# Designing a nanobody against a MarR family regulator

The target is a MarR family EPS-associated transcriptional regulator from Betaproteobacteria, or possibly one domain of it. The site spans helices, strands and loops, with nonpolar side chains alongside charged ones.

Target sequence: MHSAPHRPMTPKDEAHFKLLRILELEPDITQRELARRLGVSMGKANYLLNGLIEKGLVKASNFSRGDHKLNKLIYLLTPAGFTNRVQLTRCYLARKEAEYEALHIEIESLRQAQLEAESKGL

Starting nanobody, numbered sequentially rather than by an antibody scheme: QVQLVESGGGLVQPGGSLRLSCAASGFDISKYIMNWYRQVPGQGLEWVTSIRISGSTQYADSVKGRFTVSRDNPKSTVSLQMNSLKPEDTGVYYCMAFNRDPRSEDHWGQGTQVTVSS

Here is the predicted structure of the unmutated complex.
Amino acid sequence: MHSAPHRPMTPKDEAHFKLLRILELEPDITQRELARRLGVSMGKANYLLNGLIEKGLVKASNFSRGDHKLNKLIYLLTPAGFTNRVQLTRCYLARKEAEYEALHIEIESLRQAQLEAESKGL
Amino acid sequence: QVQLVESGGGLVQPGGSLRLSCAASGFDISKYIMNWYRQVPGQGLEWVTSIRISGSTQYADSVKGRFTVSRDNPKSTVSLQMNSLKPEDTGVYYCMAFNRDPRSEDHWGQGTQVTVSS
Repeated sequence: MHSAPHRPMTPKDEAHFKLLRILELEPDITQRELARRLGVSMGKANYLLNGLIEKGLVKASNFSRGDHKLNKLIYLLTPAGFTNRVQLTRCYLARKEAEYEALHIEIESLRQAQLEAESKGL
Repeated sequence: QVQLVESGGGLVQPGGSLRLSCAASGFDISKYIMNWYRQVPGQGLEWVTSIRISGSTQYADSVKGRFTVSRDNPKSTVSLQMNSLKPEDTGVYYCMAFNRDPRSEDHWGQGTQVTVSS
């Protein structure tokens, strides 16, 4: 774990993290809905998804049991995909916690300035 | 004929336990990553747990600490021990096998119903 906690997350790493997280919970999500959730075009979502498949992090599988009306293509995390998602979760969470703390500090600074202005006005 | 057959589902009260079994035939499960998925009413298919060829395991956050997956390669079975069951665990549980070779076909069971209700 020599450099994983250094917040090296690029926009592409973030997109991959979000994609892995969505697929973990909803492997039967349509590419249209996936694109919508990621805020990207369907072509971009397809590109990102294929990249994870090429890296061996995601596997496309047919789900075709009698309780489903038709064969359904689903996207499953491989064991390597789950491991990668866990590592990326730690990086993403660390970044978000830092952003929250910075925002909290800014809000408290603004509140203090407003209280000072109001005491002078009164 | 390749087949996975799940069993052990049923009705159980919240806080109870069930043990699911997945029996494989027609292929060698020792070459496969074995997985459990569940389909909750009104929702999509959700990954629950995987057990690798090495025997190492992974769990979805929603079941971690409550569920335990195991494999018995000589008996061609995979088991899922489910403890401290919650209504949110209700669904059809599917056993699924795949390996890393993209040319290899994935195998799915037909599912077993688990209902957690008071």

All structures and binding changes described here are computed predictions, not observations.

At the start, the binder's framework residues Tyr37, Leu45, Trp47, Tyr94 and Trp108 cover a target surface that includes Pro27, Phe63, Leu76 and Phe82. Its CDR1 and CDR2 loops meet target Pro79, while CDR3 reaches target Lys59. Each variant alters the running best, initially this starting nanobody, and only improvements are carried forward.

## CDR2 and the target helix

The first variant has isoleucine in place of Arg52, which rests against target Pro79. The change is predicted to impair binding. No reliable pose emerges, so a poor fit for isoleucine's branched side chain is only a guess.

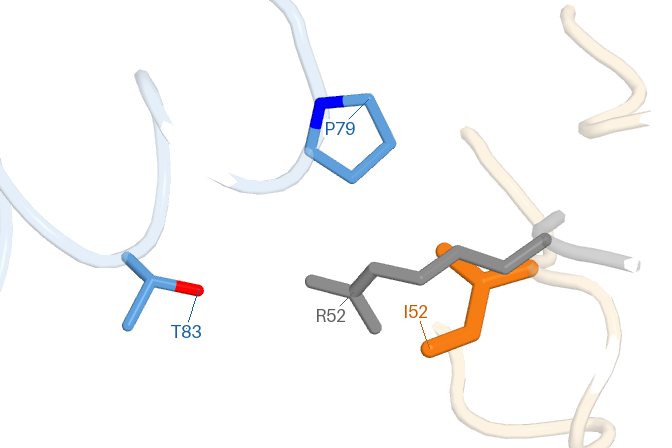
Isoleucine (orange) in place of Arg52 (gray), with target Pro79 and Thr83 in blue. Each close-up shows one of several predicted models, with close polar atoms joined by dashes; a bond that most other predictions lack is treated as absent in the text.

Next comes phenylalanine in place of Gln58, which lies against target Phe82. Predicted binding improves, making this the running best. The new ring keeps the same partner and probably suits its aromatic surface better than a polar amide does.

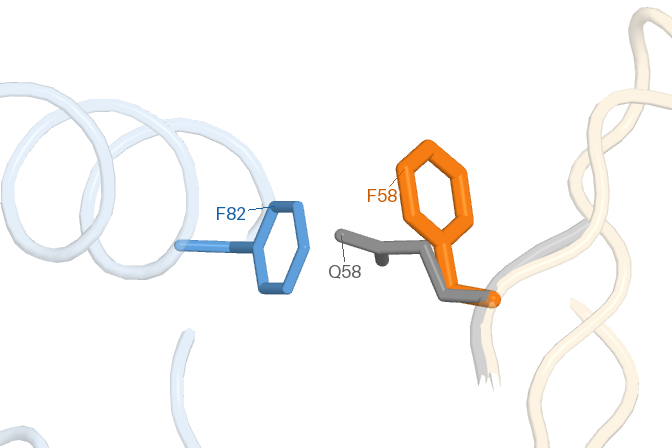
Phenylalanine in place of Gln58, with target Phe82.

## The loops across the helix and strands

One variant combines valine in place of Ile33, aspartate in place of Phe98 and lysine in place of Asn99. On the target, Ile33 touches Pro79, Phe98 touches Lys59, Leu76 and Thr78, and Asn99 has a backbone hydrogen bond to Lys59. Together the changes are predicted to impair binding. The pose shifts, and although Asp98 forms a salt bridge with target Lys59, the other two lose steady contact. The new charge pair may not repay the lost packing.

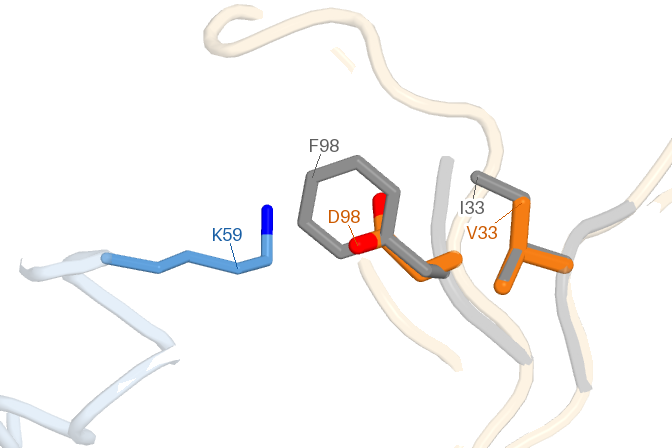
Aspartate in place of Phe98 and valine in place of Ile33, with target Lys59.

Methionine goes in place of Arg52, which now only grazes target Pro79 and Phe82. Predicted binding is about the same. Methionine finds no steady partner, suggesting that arginine contributes little at this stage.

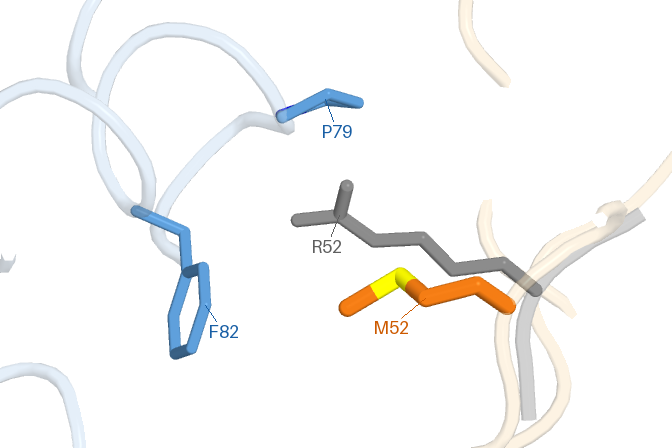
Methionine in place of Arg52, with target Pro79 and Phe82.

Glycine in place of Ser56 alters a residue with no lasting target contact. It is predicted to impair binding. Glycine makes none either, so the contacts leave this unexplained.

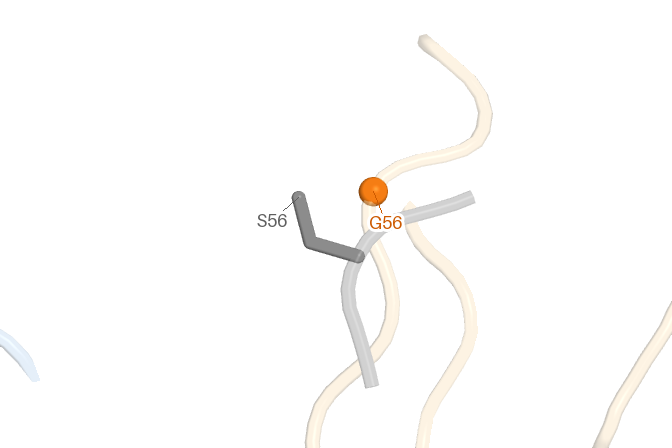
Glycine in place of Ser56.

Lysine in place of Phe58 is paired with leucine in place of Asp106. Phe58 leans on target Phe82, while Asp106 makes a salt bridge to target Lys59 and a hydrogen bond to target Ser61. The pair is predicted to impair binding severely, and no dependable pose results. Losing either the nonpolar packing or the charge pair could be responsible.

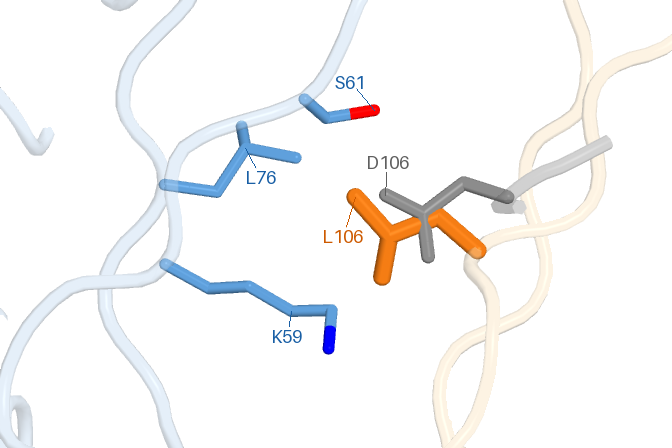
Leucine in place of Asp106, with target Lys59, Ser61 and Leu76.

Another variant has phenylalanine in place of Ile33 and leucine in place of Phe58, residues that touch target Pro79 and Phe82 respectively. It is predicted to improve binding and becomes the running best. Phe33 spans both target residues, while Leu58 keeps its contact with Phe82, now joined by binder Trp47. The ring's wider reach plausibly helps, though this variant cannot separate the two changes.

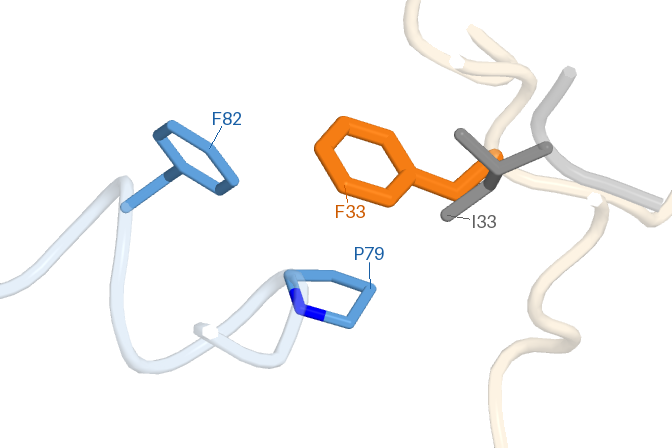
Phenylalanine in place of Ile33, with target Pro79 and Phe82.

## CDR3 around target Lys59

Glycine goes in place of Asp106, which bonds to target Lys59 and Ser61 and now also touches target Leu76. This is predicted to impair binding greatly. The resulting pose is uncertain, but the single change suggests that aspartate anchors the loop through polar bonds that glycine cannot supply.

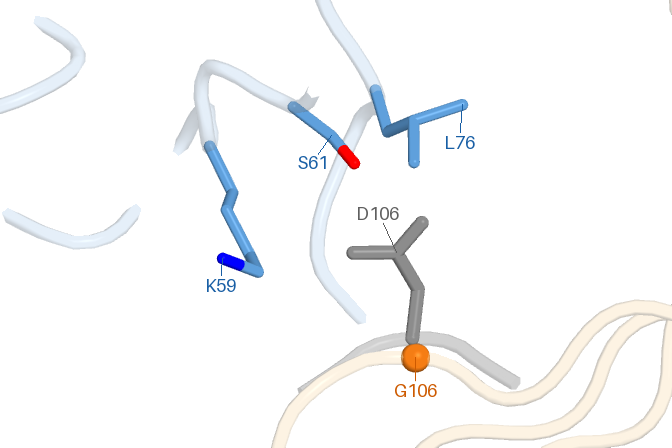
Glycine in place of Asp106, with target Lys59, Ser61 and Leu76.

Tryptophan in place of Phe98 enlarges a ring lying against target Lys59, Thr78 and Pro79. Predicted binding is impaired. Tryptophan keeps the first two partners but trades Pro79 for Leu76, so the bulkier ring may sit less comfortably.

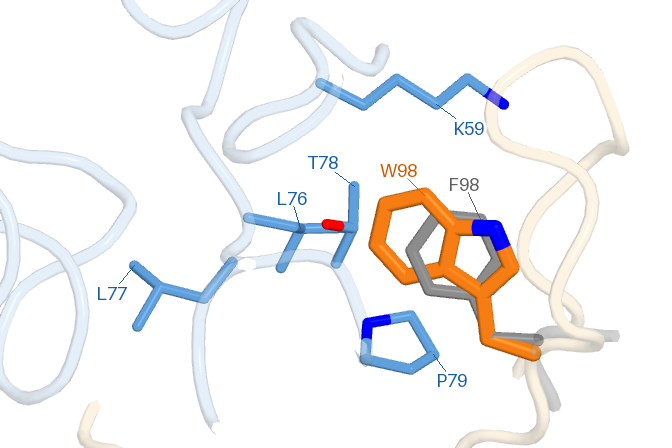
Tryptophan in place of Phe98, with target Lys59, Leu76, Leu77, Thr78 and Pro79.

Glycine is then put in place of Ser104, which only brushes target Lys59. The change is predicted to improve binding and is kept. Binder Gly104, Asn99 and Asp101 gain backbone hydrogen bonds to that lysine, and binder Arg52 bonds to the backbone of target Pro79. Glycine's flexibility probably lets CDR3 turn its backbone oxygens toward the lysine's positive charge.

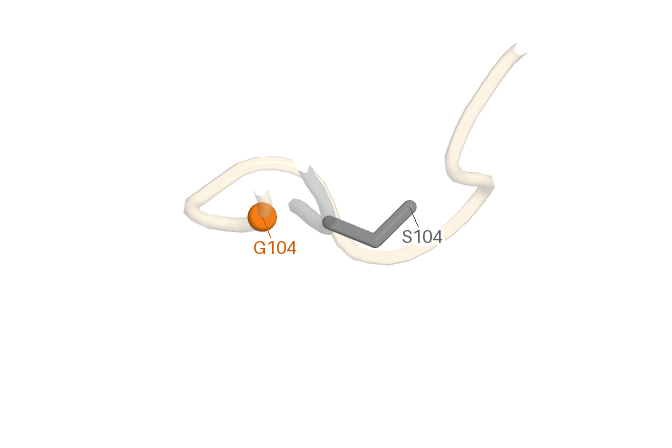
Glycine in place of Ser104.

## CDR1 and its neighbouring loops

Valine in place of Phe33 comes with leucine in place of Gly104. The ring covers target Pro79 and Phe82, and the glycine backbone bonds to target Lys59. This variant is predicted to impair binding sharply. With no trustworthy pose, reduced packing and a stiffer CDR3 both remain possible causes.

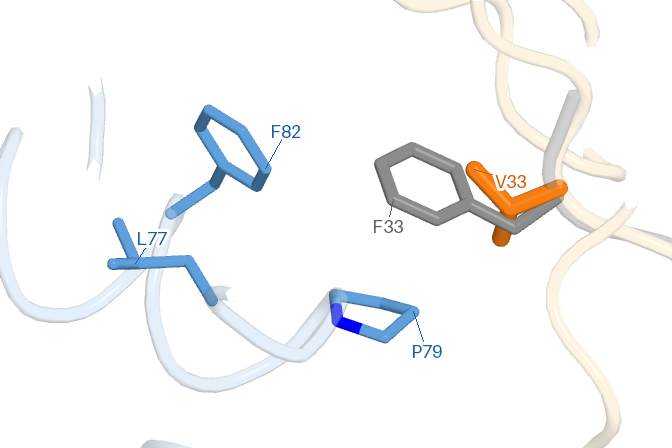
Valine in place of Phe33, with target Leu77, Pro79 and Phe82.

Isoleucine in place of Phe33, alone, returns the starting residue to the position facing target Pro79 and Phe82. Predicted binding is greatly impaired. Isoleucine reaches only Pro79, and binder Arg52 loses hydrogen bonds to target Thr83 and the Pro79 backbone. The ring therefore appears to matter, both for its own packing and perhaps for positioning CDR2.

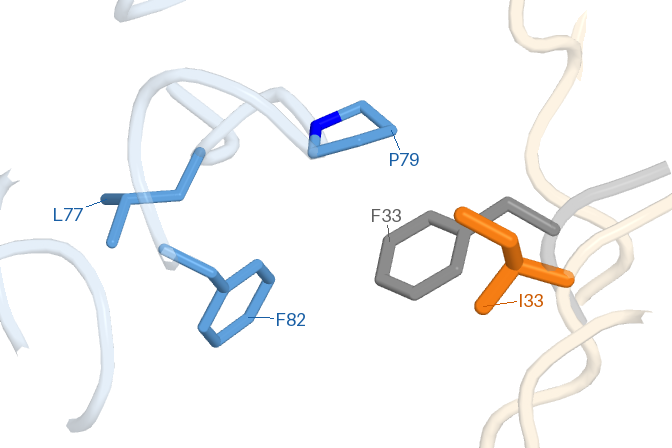
Isoleucine in place of Phe33, with target Leu77, Pro79 and Phe82.

The next variant carries tyrosine in place of Phe33, valine in place of Ser50 and glutamate in place of Pro102. Phe33 sits on target Pro79 and Phe82, while Ser50 skims target Phe82 and Pro102 skims target Lys59. The combination is predicted to impair binding heavily and gives no reliable pose. The added hydroxyl or the valine might crowd the helix, but no single change can be blamed.

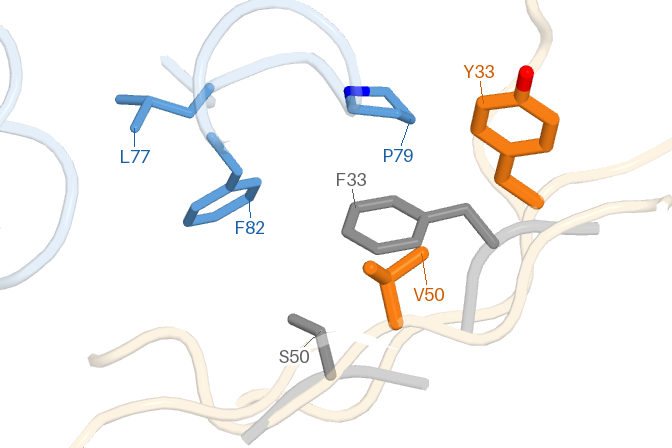
Tyrosine in place of Phe33 and valine in place of Ser50, with target Leu77, Pro79 and Phe82.

## Charged positions in the loops

Aspartate in place of Lys31 reverses the charge of a residue with no steady target partner. Predicted binding is essentially unchanged. Aspartate also stays unengaged, which likely explains the tolerance.

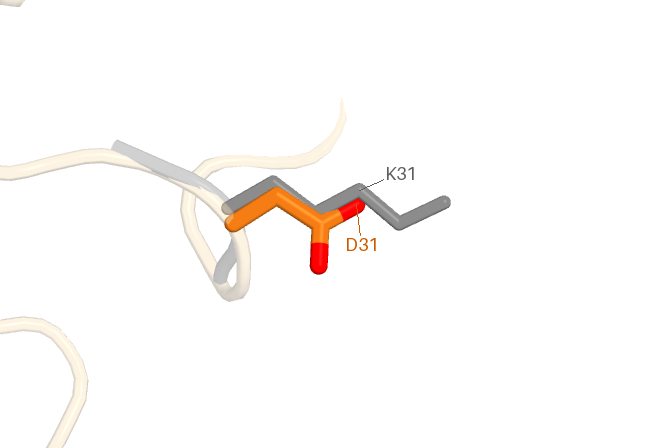
Aspartate in place of Lys31.

Serine goes in place of Arg103, which has no persistent target contact. Modelled binding holds about level, so the running best stands. Serine gains no contact, and the positive charge seems dispensable.

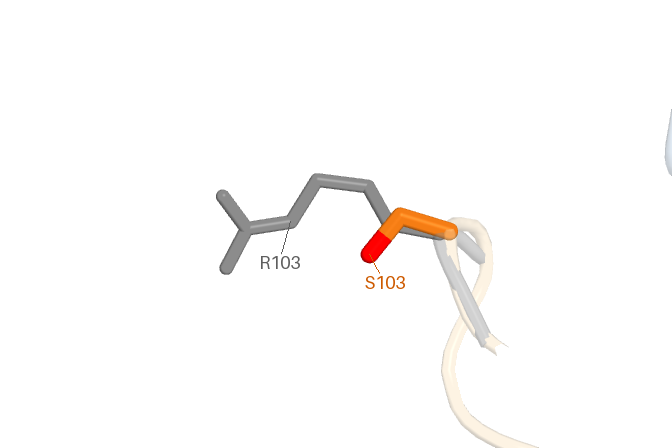
Serine in place of Arg103.

## The face opposite target Pro79 and Phe82

Phenylalanine in place of Arg52 accompanies glycine in place of Ser56 and aspartate in place of Pro102. Arg52 hydrogen-bonds to target Thr83 and the Pro79 backbone, Ser56 has no steady partner, and Pro102 grazes target Lys59. The set is predicted to improve binding, and all three enter the running best. Phe52 rests on target Pro79, while Gly56 and Asp102 make no lasting contact. Binder Leu58 now reaches target Val86, and the framework gains hydrogen bonds to target Gly66 and Asp67, although binder Asn99 and Asp101 lose theirs to Lys59. Aromatic packing against proline may help, but no change is isolated, and Gly56 alone was unfavorable earlier.

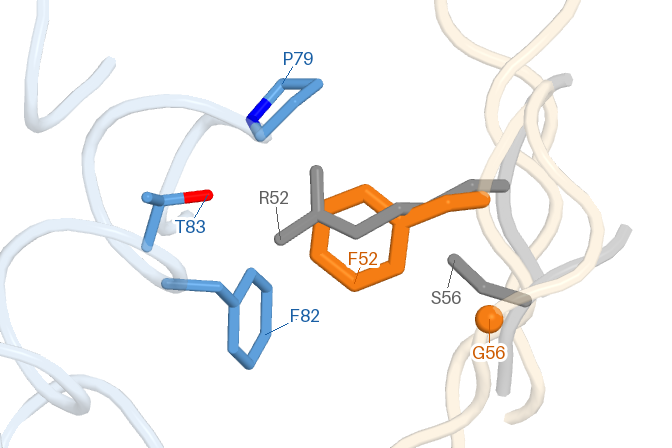
Phenylalanine in place of Arg52 and glycine in place of Ser56, with target Pro79, Phe82 and Thr83.

Isoleucine in place of Phe33, threonine in place of Phe52 and glutamine in place of Leu58 alter residues that together cover target Pro79, Phe82 and Val86. They are predicted to impair binding severely. Ile33 and Gln58 keep only glancing contacts and Thr52 has no steady one, so lost nonpolar coverage of the helix is the likely cause.

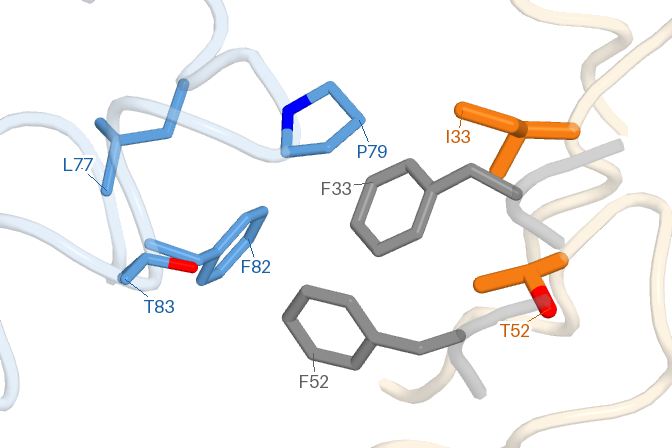
Isoleucine in place of Phe33 and threonine in place of Phe52, with target Leu77, Pro79, Phe82 and Thr83.

## The whole interface

The best design overall carries Phe33, Phe52, Gly56, Leu58, Asp102 and Gly104. Its interface is modelled with confidence, and its predicted binding is far better than that of the starting nanobody.

Final sequence: QVQLVESGGGLVQPGGSLRLSCAASGFDISKYFMNWYRQVPGQGLEWVTSIFISGGTLYADSVKGRFTVSRDNPKSTVSLQMNSLKPEDTGVYYCMAFNRDDRGEDHWGQGTQVTVSS

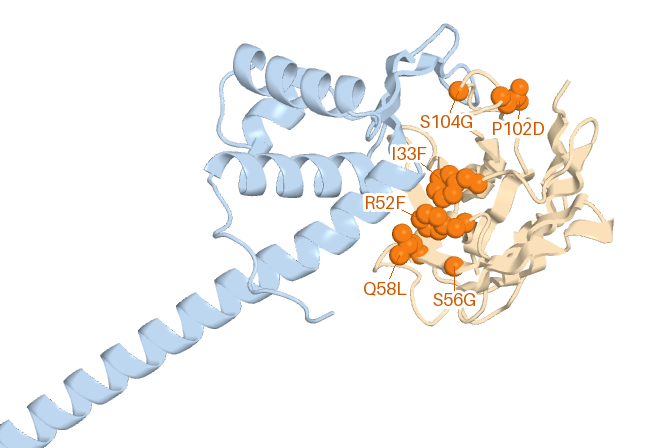
The final complex, with the target pale blue, the binder pale orange and side chains that differ from the start as orange spheres.

The predictions favor nonpolar coverage of target Pro79, Phe82 and Val86. On the binder, this means phenylalanine at 33, the best-supported choice, and leucine or phenylalanine at 58. Phenylalanine at 52 is supported only in combination. Around target Lys59, they favor aspartate at binder position 106, phenylalanine at 98 and flexible glycine at 104. Binder Tyr37, Leu45, Trp47, Tyr94, Met96 and Trp108 supply much of the remaining packing, though none was varied.

The predictions discourage isoleucine at 33 or 52, tryptophan at 98 and removal of the acid at 106, while charge at 31 and 103 appears to matter little.